# Fitting a helical minibinder to thiol peroxidase

The site on this bacterial thiol peroxidase mixes exposed aromatic and aliphatic side chains with acidic and basic ones. Covering the oily groups can favor binding, but covering a charge strips away water that may be costly to replace. How should a 93-residue minibinder handle both?

Target sequence: MKVTFQGNPLTLKGTQVKVGDTAPDFTVVDNDLNPFKLSNTKGKRVFLTVPSLDTPVCDTEVRKFNQEAVKLGENVTIYTISMDLPFAQGRWCGGAGIDRVKTLSDYKDREFGDNYGVYINELGLLSRAVFVVDENNKVVYVEYLDEITDEPNYEKALEALK

Starting binder: DELDEDRRALRRYLRFAKKHRKSKLGRSLLPLTRRSASKLAYARKMIKKYKKLAKKDKKARKLLAFYRDARRVVARDAKRRFRWFKKQIKKNQ

Predicted structure:
Amino acid sequence: MKVTFQGNPLTLKGTQVKVGDTAPDFTVVDNDLNPFKLSNTKGKRVFLTVPSLDTPVCDTEVRKFNQEAVKLGENVTIYTISMDLPFAQGRWCGGAGIDRVKTLSDYKDREFGDNYGVYINELGLLSRAVFVVDENNKVVYVEYLDEITDEPNYEKALEALK
Amino acid sequence: DELDEDRRALRRYLRFAKKHRKSKLGRSLLPLTRRSASKLAYARKMIKKYKKLAKKDKKARKLLAFYRDARRVVARDAKRRFRWFKKQIKKNQ
Repeated sequence: MKVTFQGNPLTLKGTQVKVGDTAPDFTVVDNDLNPFKLSNTKGKRVFLTVPSLDTPVCDTEVRKFNQEAVKLGENVTIYTISMDLPFAQGRWCGGAGIDRVKTLSDYKDREFGDNYGVYINELGLLSRAVFVVDENNKVVYVEYLDEITDEPNYEKALEALK
Repeated sequence: DELDEDRRALRRYLRFAKKHRKSKLGRSLLPLTRRSASKLAYARKMIKKYKKLAKKDKKARKLLAFYRDARRVVARDAKRRFRWFKKQIKKNQ
């Protein structure tokens, strides 16, 4: 699959998923340097991949996802995944109510990038994409962005959580 | 002396990005290259710190291993990015 960085073509590696697939398992690294596996999680899960950004985890869009997850009143968790090293922005947004958003790093083994087809070979970064996985480990929403500097359609991803 | 080689390489990558910063691609890649240089410098600092502490501190040994791995990954990815950037500049000339 082809993506661009400001119009410059880049090569994605790995296998992309589609709606209806069983979500491929993966192991990534959390901010305590512990392995994190999909198969050890429950509930509805959103995976947001971003290029190598030291982006604050508590930006407006991430807070919106957290608020909507709380409204659903269920086991809904939002994971942001990048090639950034653990600790790069190792601080969560302070305060109560930001407990559904977690930051994960694919830096070590690239399993997420490979299993979800979002690793950018030329840059060593993840492309921008959104995945929603239901309680039965089925992929129910996928958005792969053609231009990695564009924003995802967060509203459509939130609709898939309902 | 792999740390010194990686530092010299990142300085070369920065000079190249700065040389071409008027190009659209150079303007976009310069911040990424600066970030890599900053991450490498931090990893180098932490490796030195935790080498001293790792003899009897299990948490320090874990952090030392992490920062050594981080240095390697940052250097590798910066090199890959630099080679791609160089190719793109050549193609556009």

All structures and binding outcomes here come from computation rather than measurement.

At the start, the binder's second helix lies against target Phe5 and Gln6 and reaches Asp84. Its third helix runs from target Leu85, Phe87 and Tyr107 to the loop around Leu123. Each candidate is compared with its parent, the best design so far.

## V74W + W84N

Q: Does V74W + W84N give the target a stronger partner than the parent?

A: No, a far weaker one is predicted, and the parent stays. In the parent's third helix, Val74 only grazes target Leu85, while Trp84 rests against target Asn8, Leu10, Glu122 and Leu123. The candidate cannot be placed reliably on the target. Losing the broad indole at 84 is a plausible cause, but added bulk at 74 could also contribute.

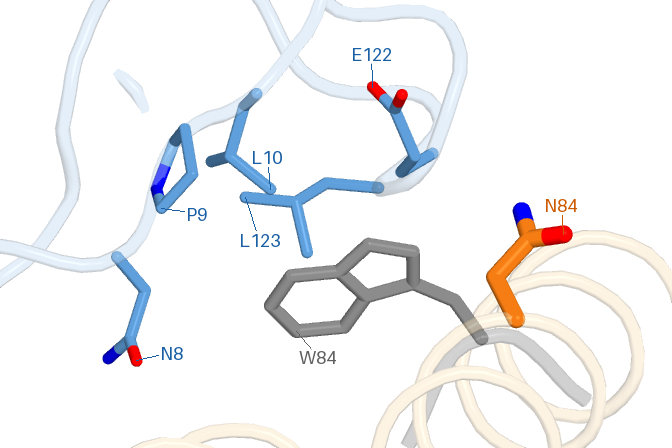
W84N, with the old side chain in gray, the new one in orange, and target Asn8, Pro9, Leu10, Glu122 and Leu123 in blue. Each close-up shows one of several predicted models, with close polar atoms joined by dashes; the description keeps to bonds found in a majority of the models.

## K62E

Q: How does K62E rate as a change to binding?

A: Neutral, by prediction, so it is not kept. Binder Lys62, in the third helix, skims target Asp32, Leu33 and Asn34, and glutamate makes no lasting contact. Binder Arg35 gains a salt bridge to target Asp54 without evident benefit. Position 62 seems too peripheral for its charge to matter much.

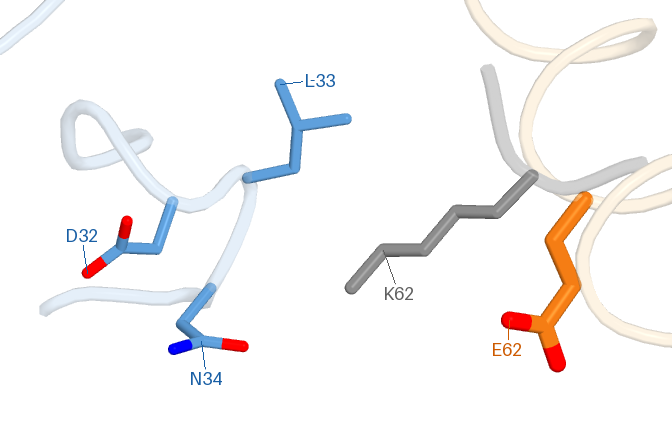
K62E beside target Asp32, Leu33 and Asn34.

## D69I

Q: Would D69I disrupt binding to the target?

A: Yes, modelled binding weakens, and the parent stands. Binder Asp69, in the third helix, lightly touches target Tyr107 and Lys108, whereas isoleucine brushes only Tyr107. Such faint contacts explain little, though a branched, oily group may suit this polar edge poorly.

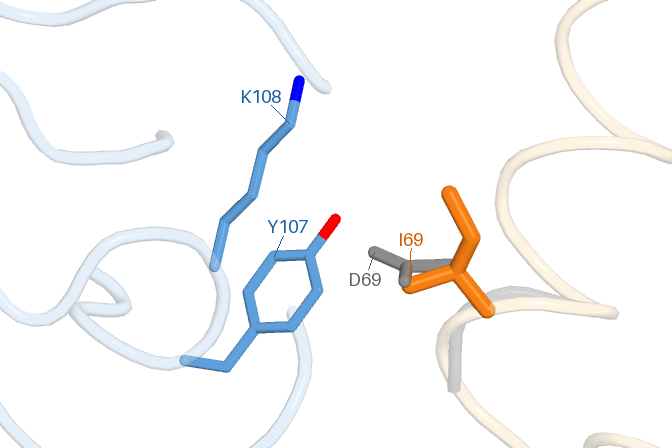
D69I near target Tyr107 and Lys108.

## L29F + D77E

Q: Is binding lower or higher after L29F + D77E?

A: Higher in the prediction, and this candidate becomes the parent. In the second helix, Phe29 touches target Phe5 more lightly than leucine does. In the third, Glu77 skirts target Tyr119, Leu123 and Gly124, where aspartate reaches only Gly124.

The firmer gains lie elsewhere: binder Ser28 settles against target Gln6, binder Leu32 against target Phe5, and binder Lys39 against target Phe87. The second helix may be seated better, but neither mutation can be credited alone.

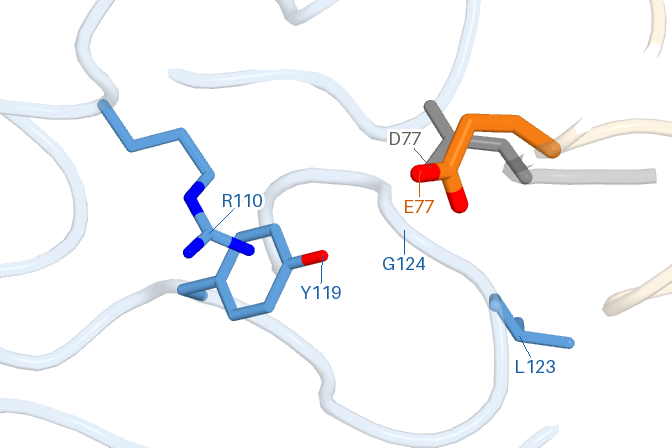
D77E with target Arg110, Tyr119, Leu123 and Gly124.

## R81H

Q: Does R81H make the binder a stronger partner?

A: No, an equivalent one is predicted, so the binder keeps Arg81. From the third helix, both side chains lie against target Leu123 and hydrogen-bond to its backbone. Histidine gives up target Leu125, and other contacts lapse, including binder Asn92's hydrogen bond to target Asn8. The preserved hold on Leu123 may explain the tolerance.

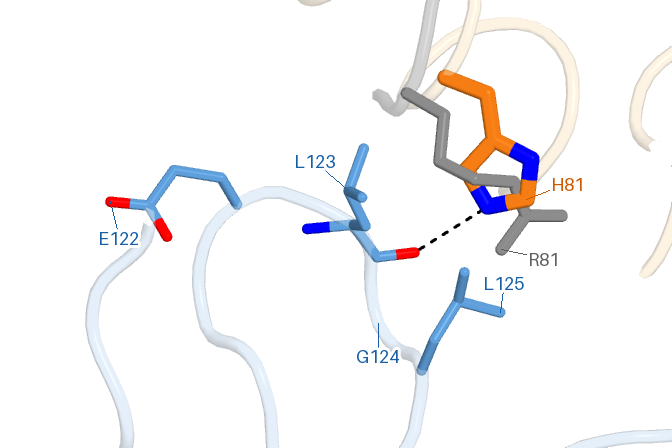
R81H along target Glu122, Leu123, Gly124 and Leu125.

## D69F + A70I

Q: How should D69F + A70I be rated for binding?

A: Very harmful, according to the prediction, and both mutations are dropped. In the parent's third helix, Asp69 grazes target Tyr107 and Ala70 sits against target Leu85. No dependable bound arrangement emerges for the candidate. Isoleucine may crowd a space sized for a methyl group, although its effect cannot be separated from that of phenylalanine.

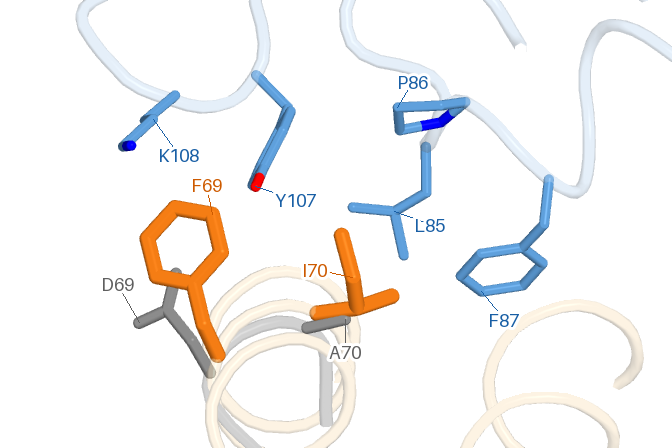
D69F + A70I laid onto the parent's pose, with target Leu85, Pro86, Phe87, Tyr107 and Lys108.

## A70V

Q: Would A70V disrupt binding?

A: Yes, computed binding suffers badly, so alanine stays. Valine still meets target Leu85, and binder Glu77 gains a hydrogen bond to target Tyr119. On the second helix, however, binder Leu25, Leu32 and Lys39 lose their packing with target Phe5, Leu125 and Phe87, respectively. This single mutation suggests that even modest branching at 70 shifts the binder enough to loosen the neighboring helix.

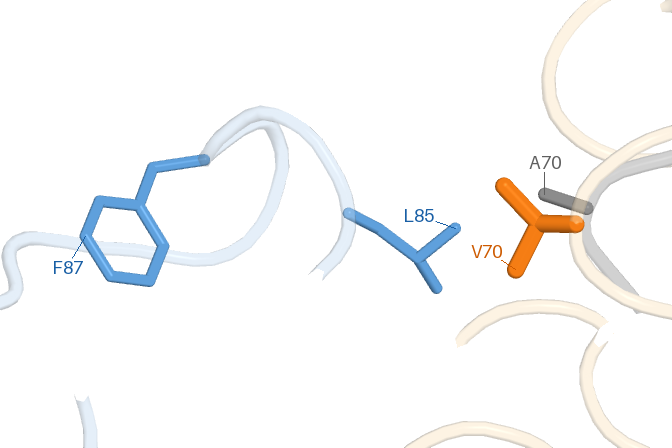
A70V against target Leu85 and Phe87.

## D69R + E77S

Q: Does binding end up lower or higher with D69R + E77S?

A: Much lower, as modelled, and the parent is unchanged. Both third-helix positions trade glancing contacts for hydrogen bonds: Arg69 to the backbone of target Lys108, against which it also rests, and Ser77 to the backbone of target Leu123. Meanwhile binder Arg35 meets target Asp54 but loses its salt bridge to Asp84, and binder Lys39 leaves target Phe87. New hydrogen bonds apparently need not repay losses elsewhere.

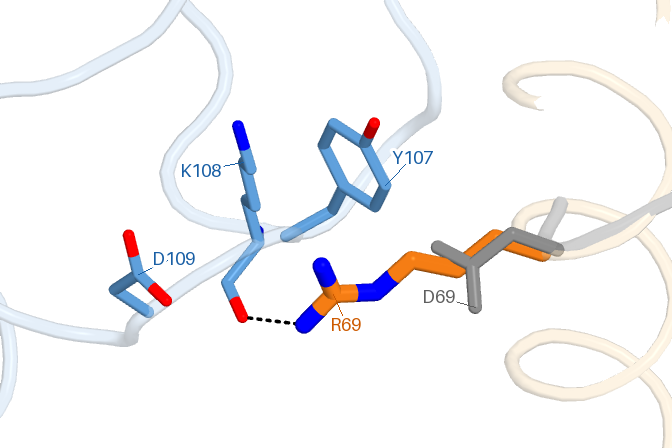
D69R beside target Tyr107, Lys108 and Asp109.

## K39D

Q: Does K39D offer the target a stronger partner than the parent?

A: Yes, a stronger one is predicted, and it becomes the parent. Binder Lys39, in the second helix, forms a salt bridge with target Asp84 and lies along Leu85, Phe87 and Ala88. Aspartate retains only Phe87. Elsewhere, binder Arg35 gains packing with target Asp54 and Ala88, and binder Gln88 meets target Asn8 as binder Leu25 leaves it.

The contacts at 39 alone do not explain the gain. Perhaps a short acid is more comfortable than lysine near the positive charges of binder Arg35 and target Arg91.

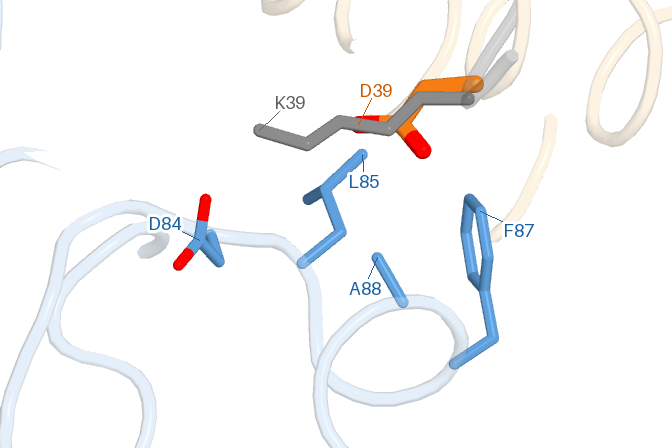
K39D with target Asp84, Leu85, Phe87 and Ala88.

## P31N + Y67F

Q: How does P31N + Y67F rate as a modification?

A: Most likely neutral for predicted binding, and neither mutation is retained. Position 31, in the second helix, has no persistent target contact with either side chain. Position 67, in the third, keeps a ring against target Phe87, suggesting that the tyrosine hydroxyl is dispensable. Along the second helix, gains at target Asn8 and Leu53 accompany losses at Phe5 and may offset them.

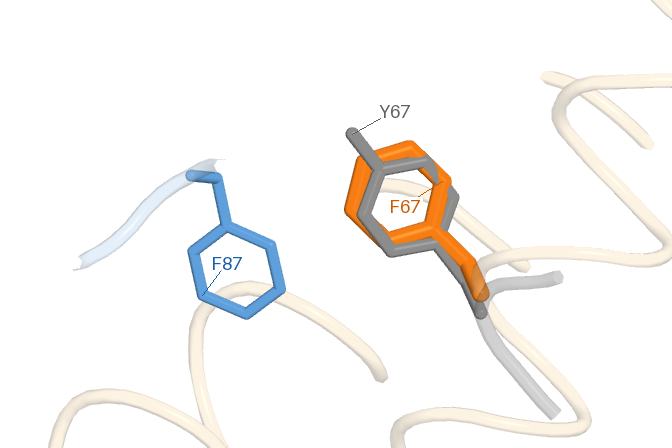
Y67F against target Phe87.

## R35G + S38R

Q: Would R35G + S38R disrupt binding to the target?

A: No, it enhances modelled binding, and both mutations are carried forward. Binder Arg35 bridges to target Asp54 and Asp84 but lies near the like charge of target Arg91. Glycine leaves only a faint touch on Asp54. A turn along the second helix, Arg38 takes up the Asp54 salt bridge and lies against Arg91, which serine merely grazes.

Binder Pro31 and Leu32 now meet target Thr55, and binder Ala70 meets target Phe87. Relocating the arginine may allow a closer fit despite the remaining charge repulsion, but the credit belongs to the pair.

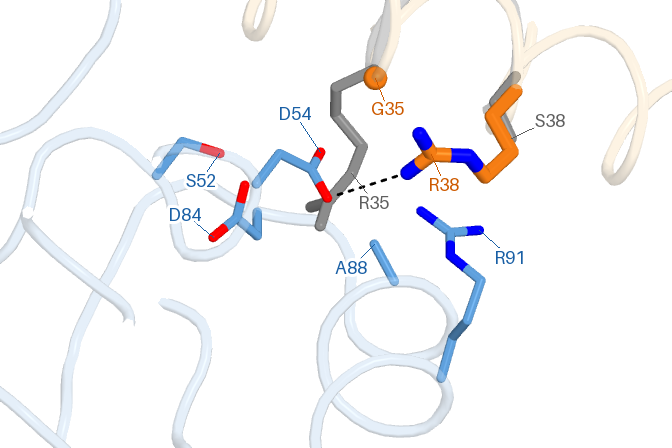
R35G + S38R among target Ser52, Asp54, Asp84, Ala88 and Arg91.

## D39F + E77M

Q: Is binding lower or higher after D39F + E77M?

A: Far lower, by computation, so the parent stays. In this parent, binder Asp39 contacts target Phe87 and forms a salt bridge with Arg91, though it is also near target Asp54. Phenylalanine rests on target Leu85 instead. Binder Met77 presses on target Gly124, which glutamate only brushes.

Despite gains elsewhere, the second helix loses contacts with target Gln6 and Thr55. Removing the countercharge beside Arg91 is a plausible cost, though methionine may share the blame.

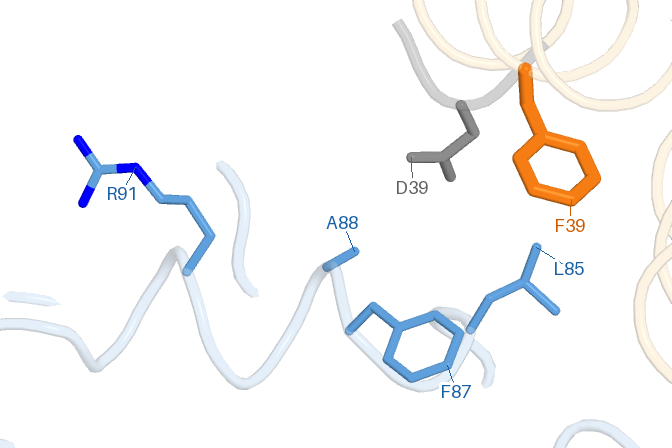
D39F with target Leu85, Phe87, Ala88 and Arg91.

## D69S

Q: Does D69S yield a stronger partner for the target?

A: No, predicted binding is equivalent, and aspartate is kept. Serine gives up binder Asp69's light touch on target Tyr107 and finds no stable replacement. The acid thus seems unnecessary, and the earlier isoleucine penalty more likely reflects shape or oiliness than lost charge.

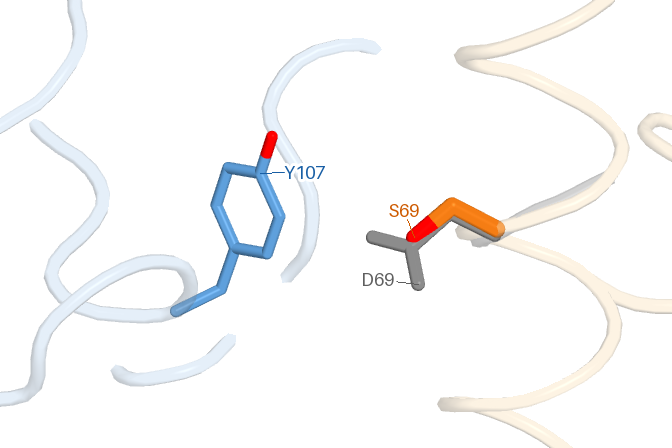
D69S near target Tyr107.

## F29L + D39E

Q: How should F29L + D39E be rated?

A: Harmful to computed binding, so it is set aside. Binder Leu29 contacts target Phe5, as phenylalanine does. Binder Glu39 preserves the salt bridge to target Arg91 but rests on Ala88 instead of Phe87. Binder Val74 gains target Leu85, while second-helix contacts with target Gln6 and Thr55 slip away. The longer acid may displace the helix, or the missing ring at 29 may matter.

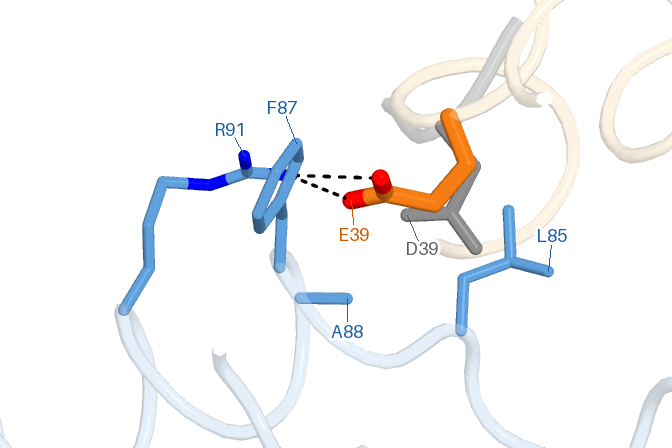
D39E beside target Leu85, Phe87, Ala88 and Arg91.

## L32I + E77D

Q: Would L32I + E77D disrupt binding?

A: No, modelled binding looks undisturbed, and the parent remains. Binder Ile32 covers target Phe5, Thr55 and Leu125 just as leucine does. Either acid at binder position 77 skims target Leu123 and Gly124, and binder Val74 gains contact with target Leu85. Tolerance of Asp77 hints that Phe29 matters more in L29F + D77E, though no candidate isolates it.

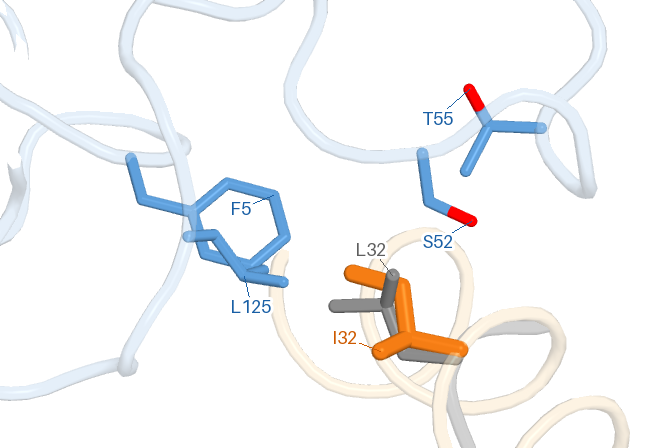
L32I among target Phe5, Ser52, Thr55 and Leu125.

## L29F + R35G + S38R + K39D + D77E

The best design carries these mutations and is predicted to bind far better than the start, with a confidently modelled interface.

Final binder: DELDEDRRALRRYLRFAKKHRKSKLGRSFLPLTRGSARDLAYARKMIKKYKKLAKKDKKARKLLAFYRDARRVVAREAKRRFRWFKKQIKKNQ

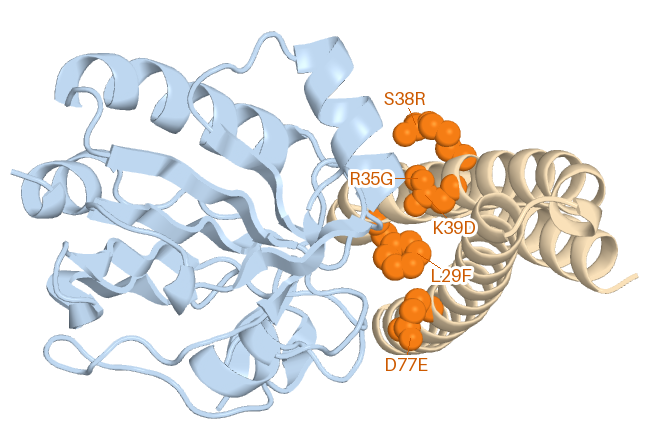
The final complex, with the target pale blue, the binder pale orange and side chains that differ from the start as orange spheres.

## What the target wants

On the binder's second helix, the predictions favor hydrophobic side chains at 25, 29 and 32 around target Phe5, with Ser28 hydrogen-bonding to target Gln6. They also favor Gly35 together with Arg38, which pairs with target Asp54, and a short acid at 39 facing target Arg91.

On the third helix, the favored design sets aromatic rings at 66 and 67 against target Phe87 and a small alanine at 70 against target Leu85. A hydrogen-bond donor at 81 holds the backbone of target Leu123, and broad Trp84 spans the surface between target Phe5 and Leu123.

Binder position 62 tolerates charge reversal, and 69 accepts a small polar residue. The predictions argue against branching at 70 and isoleucine at 69. Less certainly, since the evidence comes from paired mutations, they also disfavor enlarging Asp39, removing the acid at 77 or giving up Trp84.